# Refining a minibinder against a Herpetosiphon cupin

The target is the Cupin 2 conserved barrel domain-containing protein from Herpetosiphon.

Target sequence: MAQLRSQSEIDGPLWSYTTEQLNLNLLRFRLGDGIPKHQNNEVDVLLLVLEGTGMLEIDLVQQPIGAGSIICIPRGAARSIQATSAELIYFSCHQRRAGLFPTVTNRNAM

Starting 65-residue binder: DDEFMEKLLNSESDDVDKEKVFDYFFENMKGKPEEMLGEVLSKAKSPKKAAKLVKVFEDFLNDLL

Computed backbone of the complex, before any changes:
């Protein structure tokens, strides 16, 4: 079970959860903060905005987002997000990634 | 914690506490996102460490979005 982090005014995951199949994050960003432009070539990301407003850019196309927005960001797209309200809270879900730092357990290739 | 990040950059393929990586970057991502990478990179003491730090930062971003 994921554990909520401190409720102070810092950015970051309020909680994170990993299954065999999924990576899940609930993220909070304060006004002006967010995720800088980058490409994620491994997974599609499901993004659900729970509270607040922000600006999402996907491949040079900017769109405003707010509570209730549901967006699928395809792998390989350049993307960024920035809060435009006091807080932006969103949930992200994607297929489990190996990343640069795989688990210390042996590979599950079998 | 700069000490944690130094250890990560030197030999960190084995046992990485991803919660601490998240904490480090989120404490340093205040303000404009493009400036945050530059601020973090200013702490790298060699081109090799800077290159690794960029890759670690990109991996961190890919977990979030």
């Amino acid at each position: 079970m994921a554990q909520l982090r401190s409720q102070s005014e810092i950015d970051g995951p309020l909680w994170s959860y990993t299954t065999e199949q999924l990576n899940l994050n609930l993220l909070r960003f304060r006004l002006g903060d967010g995720i800088p432009k980058h490409q994620n070539n491994e997974v599609d990301v499901l993004l659900l905005v729970l509270e607040g407003t922000g600006m999402l850019e996907i491949d040079l196309v900017q769109q405003p987002i707010g509570a209730g927005s549901i967006i699928c960001i395809p792998r390989g797209a350049a993307r960024s997000i920035q809060a435009t309200s006091a807080e932006l809270i969103y949930f992200s879900c994607h297929q489990r990634r190996a990343g640069l730092f795989p688990t210390v357990t042996n590979r599950n290739a079998m | 914690d700069d000490e944690f990040m130094e250890k990560l950059l030197n030999s960190e393929s084995d046992d990485v506490d991803k919660e601490k990586v998240f904490d480090y970057f989120f404490e340093n991502m205040k303000g404009k996102p493009e400036e945050m990478l530059g601020e973090v990179l200013s702490k790298a003491k060699s081109p090799k460490k800077a290159a690794k730090l960029v890759k670690v930062f990109e991996d961190f971003l890919n977990d979030l979005l």

All structures and binding effects here are computed predictions, and none comes from a bench measurement.

## 1. D14→E/F26→L

In the starting binder, our first lead, loop residue D14 grazes target V104, while F26 in helix 2 rests against target D11, G12, P13 and F29. D14→E/F26→L is predicted to weaken binding. The variant has no reliable placement on the target. Leucine may cover that patch less well than a flat ring, but either replacement could be responsible.

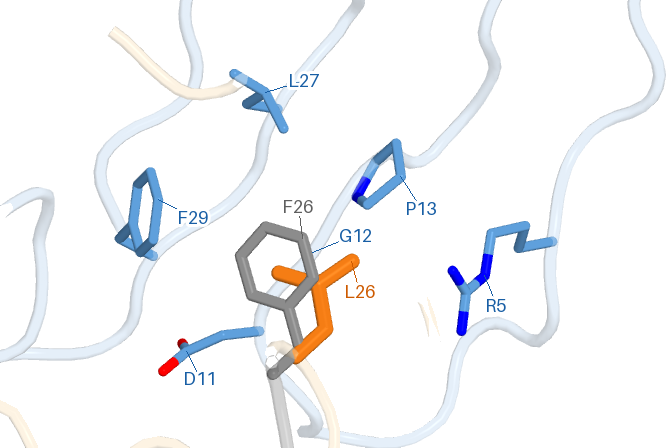
F26→L overlaid on the earlier pose near target D11, G12, P13 and F29, with the old side chain gray, the new one orange and target residues blue. Throughout, dashed lines are the polar contacts of just the one model drawn; a bond that most other predictions lack is treated as absent in the text.

## 2. L65→I

The binder's last residue, L65, nestles among target I35, H38, I73, R79, S80 and I81, and its backbone hydrogen-bonds to R79. With L65→I, the binder is expected to hold on about as strongly, so the current lead stays. The modelled pose is uncertain, though isoleucine plausibly substitutes because it keeps leucine's size and hydrophobicity.

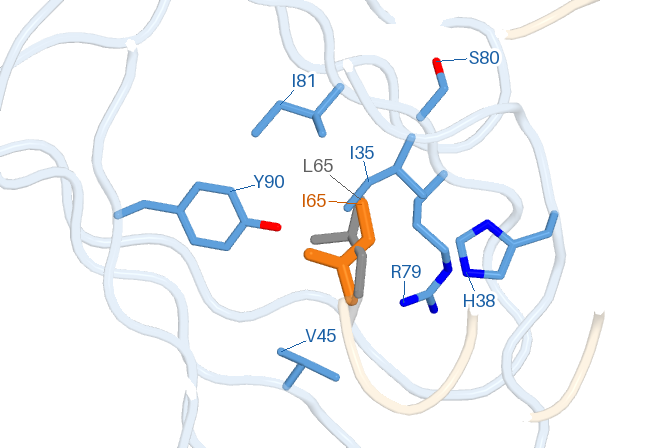
L65→I beside target I35, H38, R79 and I81.

## 3. L65→K

This variant puts lysine in the same isoleucine-lined pocket that binder L65 fills. Where L65→K is made, predicted affinity slips. No dependable pose emerges. A charged amine is probably a poor match for the nonpolar lining, and target R79 may repel it.

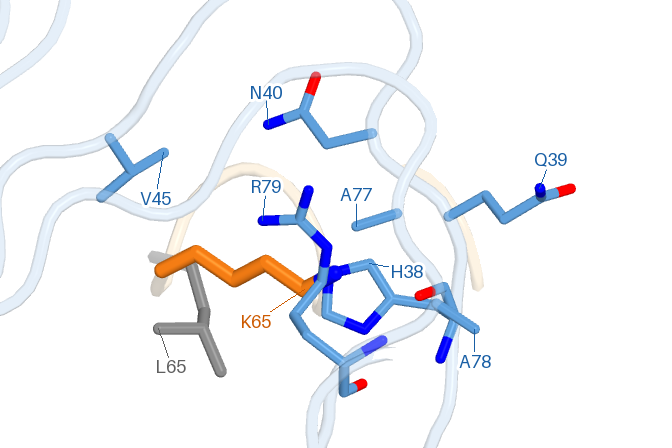
L65→K overlaid on the earlier pose near target H38, V45 and R79.

## 4. G31→R/V56→M

Binder G31, in the loop after helix 2, brushes target G32 and D33, and V56 in helix 4 leans on target F101. Carrying G31→R/V56→M, the binder is modelled to bind worse than the current lead. Its position is unresolved, so nothing shows arginine pairing with target D33. Lost glycine flexibility or crowding by methionine could each be the cause.

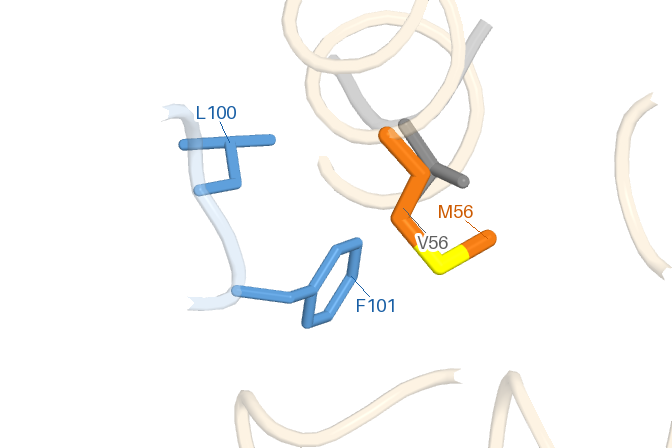
V56→M overlaid on the earlier pose near target L100 and F101.

## 5. D23→S/G31→M

Binder D23 in helix 2 forms a salt bridge with target R5, and G31 lies lightly against target G32 and D33. D23→S/G31→M weakens computed binding. The binding geometry is unclear. Serine cannot keep the charge pair, but both losing variants at position 31 also remove glycine, so the loop may matter too.

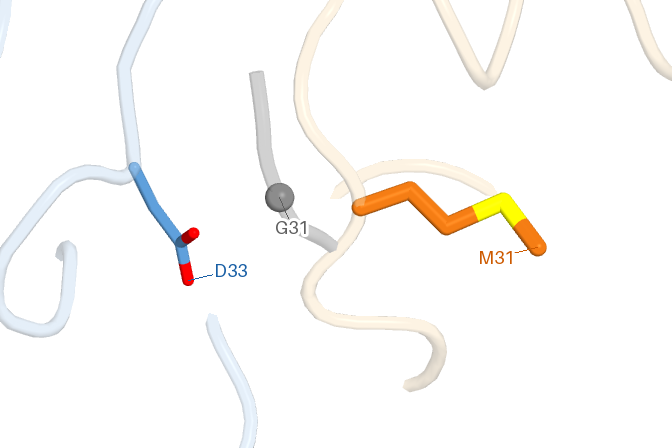
G31→M overlaid on the earlier pose near target D33.

## 6. N62→Q/L65→I

Binder N62 in helix 4 touches target N40 and hydrogen-bonds to it through the backbone, while L65 occupies the pocket by target I35, I73 and I81. Edited by N62→Q/L65→I, the binder should bind about as strongly in the model, and neither replacement is kept. The pose is doubtful. Since L65→I alone is also neutral, lengthening the amide at 62 seems to add little.

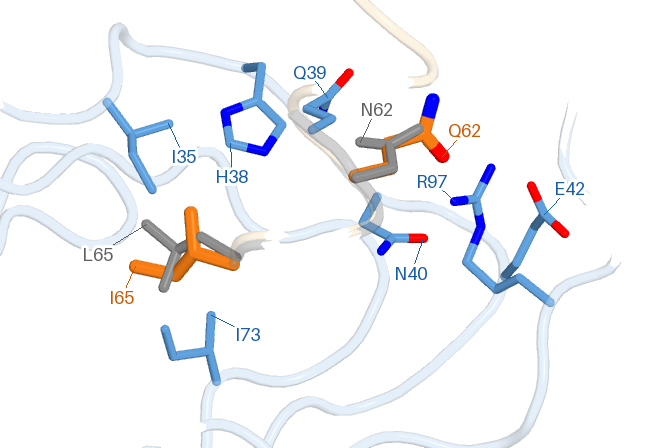
N62→Q/L65→I near target I35, H38, N40 and I73.

## 7. F26→W

Binder F26 covers target D11, G12, P13 and F29. With F26→W, predicted affinity is roughly preserved, and the current lead stands. Tryptophan keeps only the contact with target P13. Aromatic faces pack well against proline, which may explain why the larger ring is tolerated.

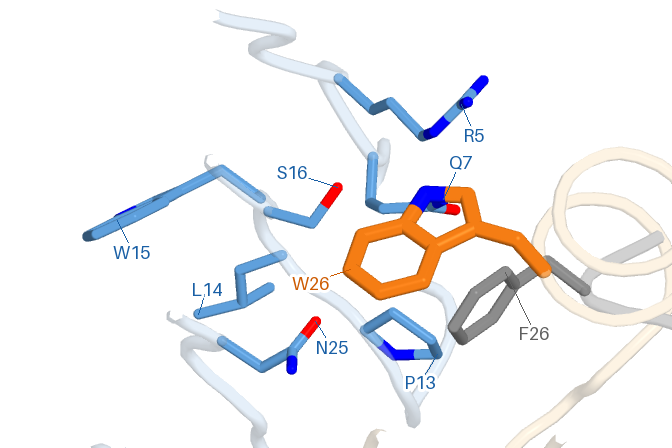
F26→W near target P13, W15 and S16, with the old binder overlaid on the new pose.

## 8. F26→Y/L61→I

Alongside a replacement of F26, the ring on target P13, this variant changes binder L61. That helix 4 residue sits against target P36 and H38, with a backbone hydrogen bond to H38. Carrying F26→Y/L61→I, the binder is predicted to bind worse than the current lead. No trustworthy pose is available. Isoleucine branches close to the backbone and could disturb the fit at H38, but its effect cannot be separated from tyrosine's.

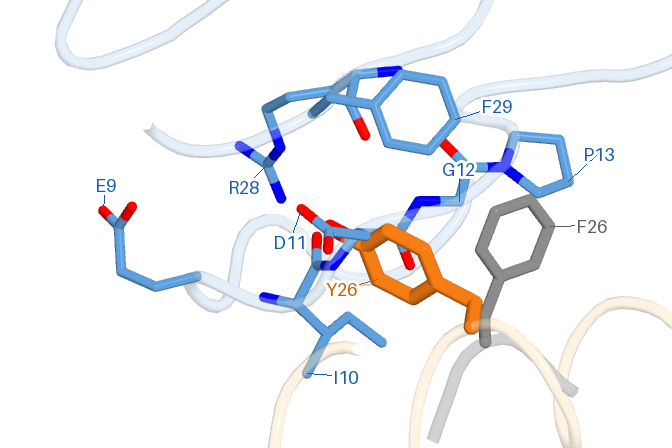
F26→Y overlaid on the earlier pose near target D11, G12, P13 and F29.

## 9. V16→I

Binder V16, in the loop before helix 2, touches target F101. V16→I strengthens predicted binding, and this variant becomes the current lead.

Oddly, I16 has no persistent target contact. The binder shifts so that its E19 and F22 meet target F101, and its F26 trades target D11, G12 and F29 for neighbours including W15. The benefit seems indirect, and the contacts do not explain how one extra carbon causes the shift.

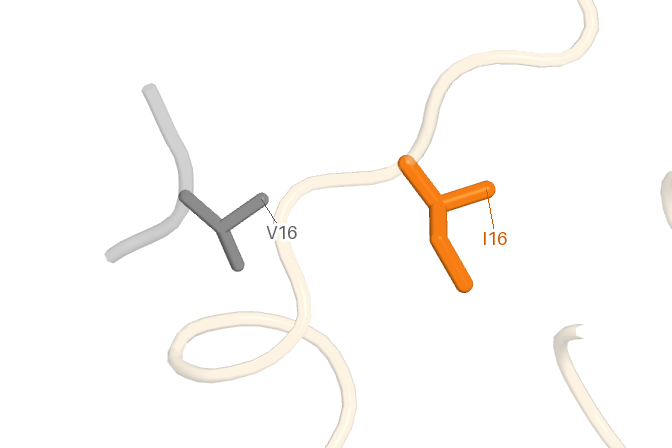
V16→I with the old binder overlaid on the new pose and no target residue close enough to draw.

## 10. P33→W/L61→S

Binder P33 in helix 3 and L61 both touch target P36, and L61 also engages target H38. With P33→W/L61→S, the binder is expected to bind far less strongly. It has no convincing pose. Serine gives up most of leucine's nonpolar surface, while tryptophan adds bulk where a compact proline sat, and either could spoil the packing around P36.

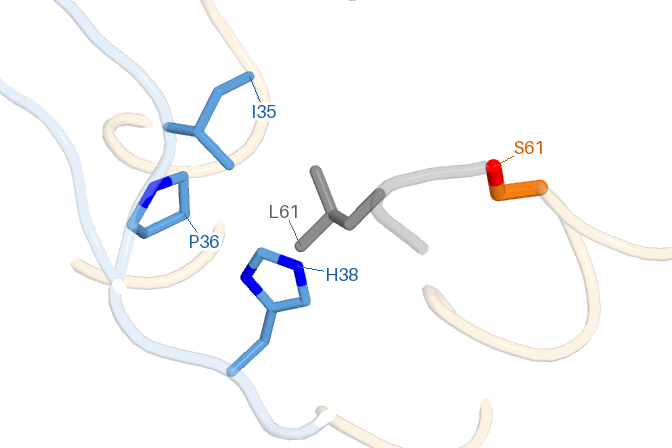
L61→S overlaid on the earlier pose near target I35, P36 and H38.

## 11. F26→K/E34→L

Binder F26 now contacts target P13, W15, S16 and R107 through A109, while E34 in helix 3 skims target P36. Where F26→K/E34→L is made, computed affinity falls sharply. The arrangement is uncertain. Swapping an aromatic ring for a positive charge near target R107 is a reasonable suspect, although E34→L may contribute.

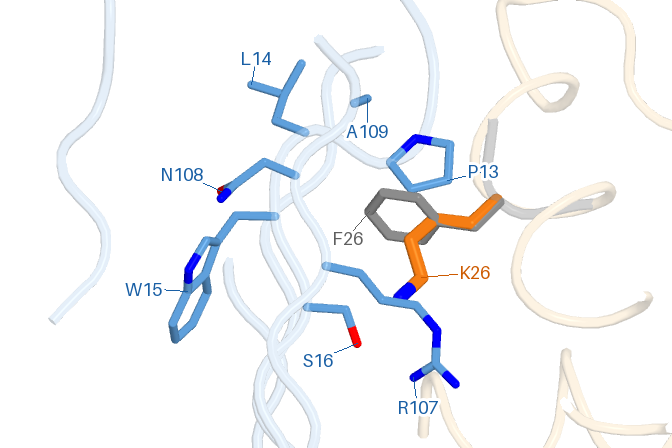
F26→K overlaid on the earlier pose near target P13, W15, S16 and R107.

## 12. L64→V

Binder L64 in helix 4 lies against target N25, L27 and I35, with backbone hydrogen bonds to Y90 and S92. Carrying L64→V, the binder is modelled to bind worse than the current lead.

Valine retains target L27, I35 and Y90 but loses N25 and S92. The pose also shifts, taking binder F26 off target W15 and S16, and binder E19 off F101. Leucine's extra reach apparently helps seat this end of the binder.

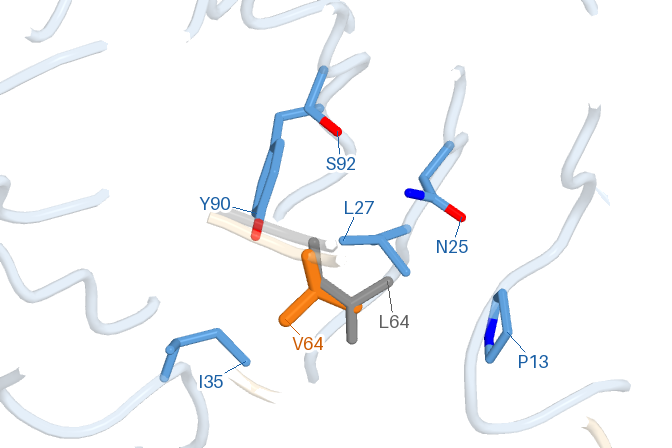
L64→V among target N25, L27, I35, Y90 and S92.

## 13. K32→P/D63→G

Binder loop residue K32 forms a salt bridge with target D33. Binder D63, in helix 4, forms another with target R97, hydrogen-bonds to N23, and makes backbone hydrogen bonds to N25 and H94. K32→P/D63→G greatly weakens predicted binding.

No reliable complex emerges. Proline removes a charge and constrains the loop, while glycine empties position 63 and may loosen its backbone. The pair cannot tell us whether either charge is needed.

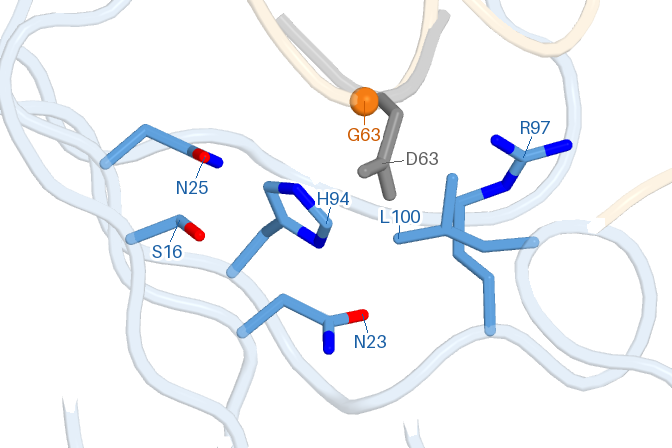
D63→G near target N23, N25, H94 and R97.

## 14. F26→Y/D63→F

Binder F26 sits by target P13, W15, S16 and R107, and D63 makes its polar links to target N23, N25, H94 and R97. Edited by F26→Y/D63→F, the binder is predicted to bind more strongly, making this the current lead.

Y26 stays against target P13, S16 and R107 and adds a hydrogen bond to S16. F63 gives up the salt bridge and the N23 hydrogen bond, but lies across target S16, N23 and N25 and keeps both backbone bonds. Binder D59 and N62 also lose contacts with target R97.

Covering this strand surface may be worth more than the charge pair. Neither replacement earns the credit alone, and Y26 was also part of the losing variant 8, with a different partner and lead.

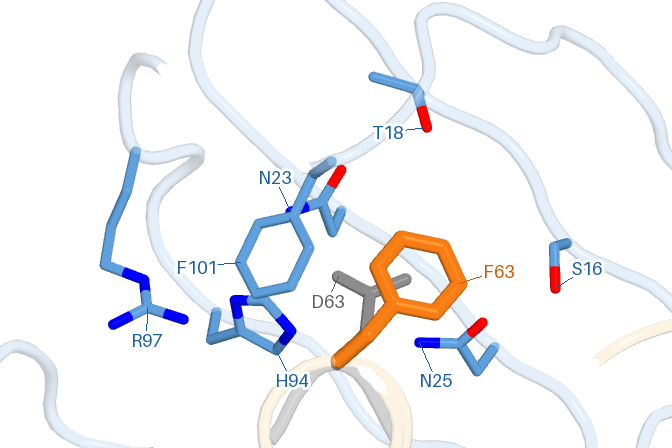
D63→F near target S16, N23, N25, H94 and R97.

## 15. F22→K/L61→M

Binder F22 in helix 2 rests on target F101 and P102, and L61 on target P36 and H38. With F22→K/L61→M, modelled affinity drops steeply. The pose is unresolved. Methionine is still hydrophobic, whereas lysine brings charge to a nonpolar patch, so F22→K is the likelier cause, though this pair cannot establish that.

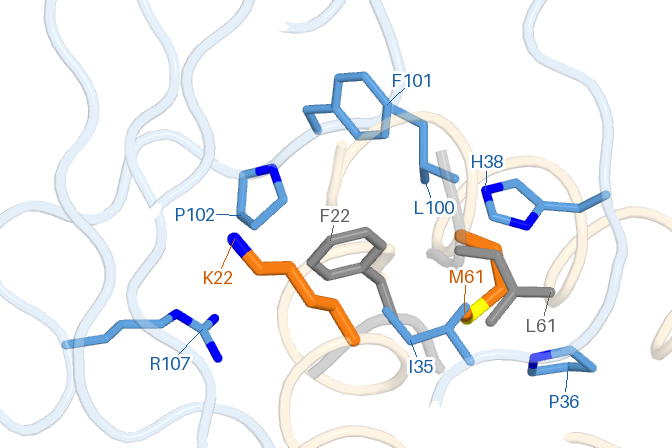
F22→K/L61→M overlaid on the earlier pose near target P36, H38, F101 and P102.

## 16. G38→K/N62→D

Binder G38 in helix 3 has no lasting target contact, and N62 touches target N40. Carrying G38→K/N62→D, the binder is predicted to bind better than the current lead and takes its place.

D62 adds a salt bridge to target R97 and a backbone hydrogen bond to N40. Elsewhere, binder K30 gains a backbone bond to target G12, binder G31 loses one to G34, and binder L65 leaves target H38.

Restoring an acid beside R97 after D63→F is an appealing explanation, consistent with uncharged glutamine offering no gain earlier. However, binder K38, though still away from the target, could help by stabilizing its helix.

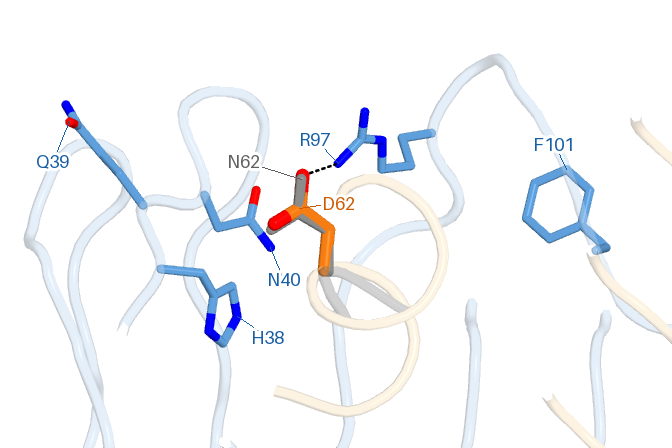
N62→D beside target N40 and R97.

## 17. L65→Q

Binder L65 sits among target I35, I73, R79 and I81, with its backbone bonded to R79. L65→Q sharply weakens computed binding. The variant cannot be placed with confidence. Given that isoleucine is tolerated and lysine is not, this pocket appears to disfavor polar side chains even when they are uncharged.

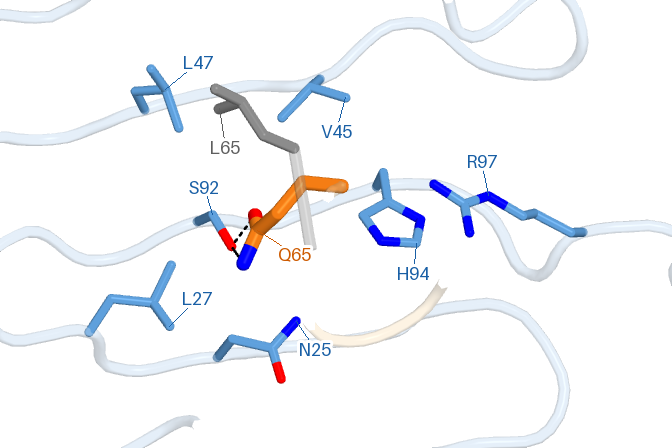
L65→Q near target L27, V45, L47 and S92.

## 18. F22→K

Binder F22 now lies against target L100, F101 and P102. With F22→K alone, the binder is expected to bind far less strongly. There is no dependable pose, but the loss of a ring against this hydrophobic loop is the likely reason. It could also account for variant 15, leaving the effect of L61→M unknown.

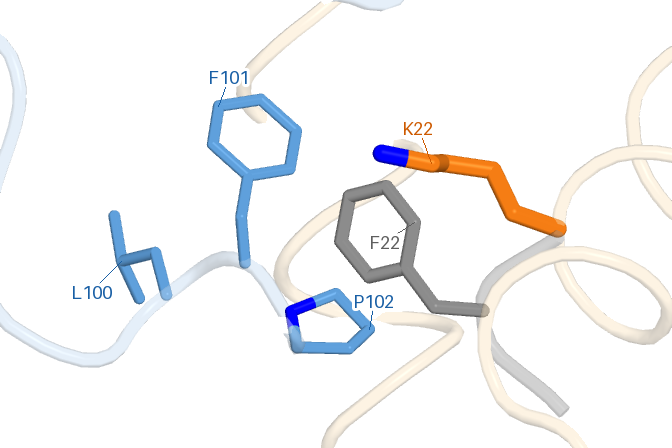
F22→K near target L100, F101 and P102.

## The resulting design

The best design is variant 16, which carries V16→I/F26→Y/G38→K/N62→D/D63→F. It is predicted to bind far better than the starting binder, with a confidently modelled interface.

Final sequence: DDEFMEKLLNSESDDIDKEKVFDYFYENMKGKPEEMLKEVLSKAKSPKKAAKLVKVFEDFLDFLL

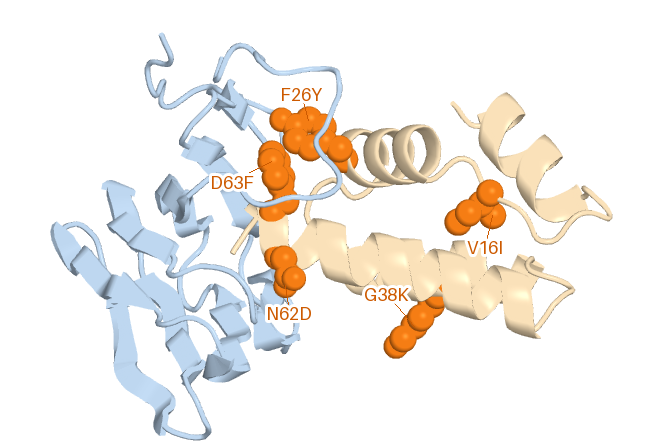
The whole final complex, with the target pale blue, the binder pale orange and side chains that differ from the start as orange spheres.

## What this target wants from a binder

The predictions favor a hydrophobic C-terminus whose backbone can hydrogen-bond to the target's strands. Binder position 65 suits leucine or isoleucine in the pocket of target I35, I73 and I81, and position 64 prefers leucine to valine against target L27 and I35. Leucine is also the safest choice at 61, beside target P36 and H38, although it was never changed alone.

The models also favor aromatic rings: binder F22 on target L100 through P102, Y26 on target P13 and S16, and F63 spanning target N23, N25, F101 and P102. Around them, binder D59 and D62 pair with target R97, K32 with target D33, and D23 hydrogen-bonds to target T103. Support for Y26, F63 and D62 comes from paired replacements, while I16 seems to help from outside the interface.

The clearest things to avoid, by these predictions, are lysine at binder position 22, lysine or glutamine at 65, and shortening L64 to valine. Lysine at 26, serine at 61, glycine at 63 and replacements of G31 also deserve caution, though each appears only in a losing pair.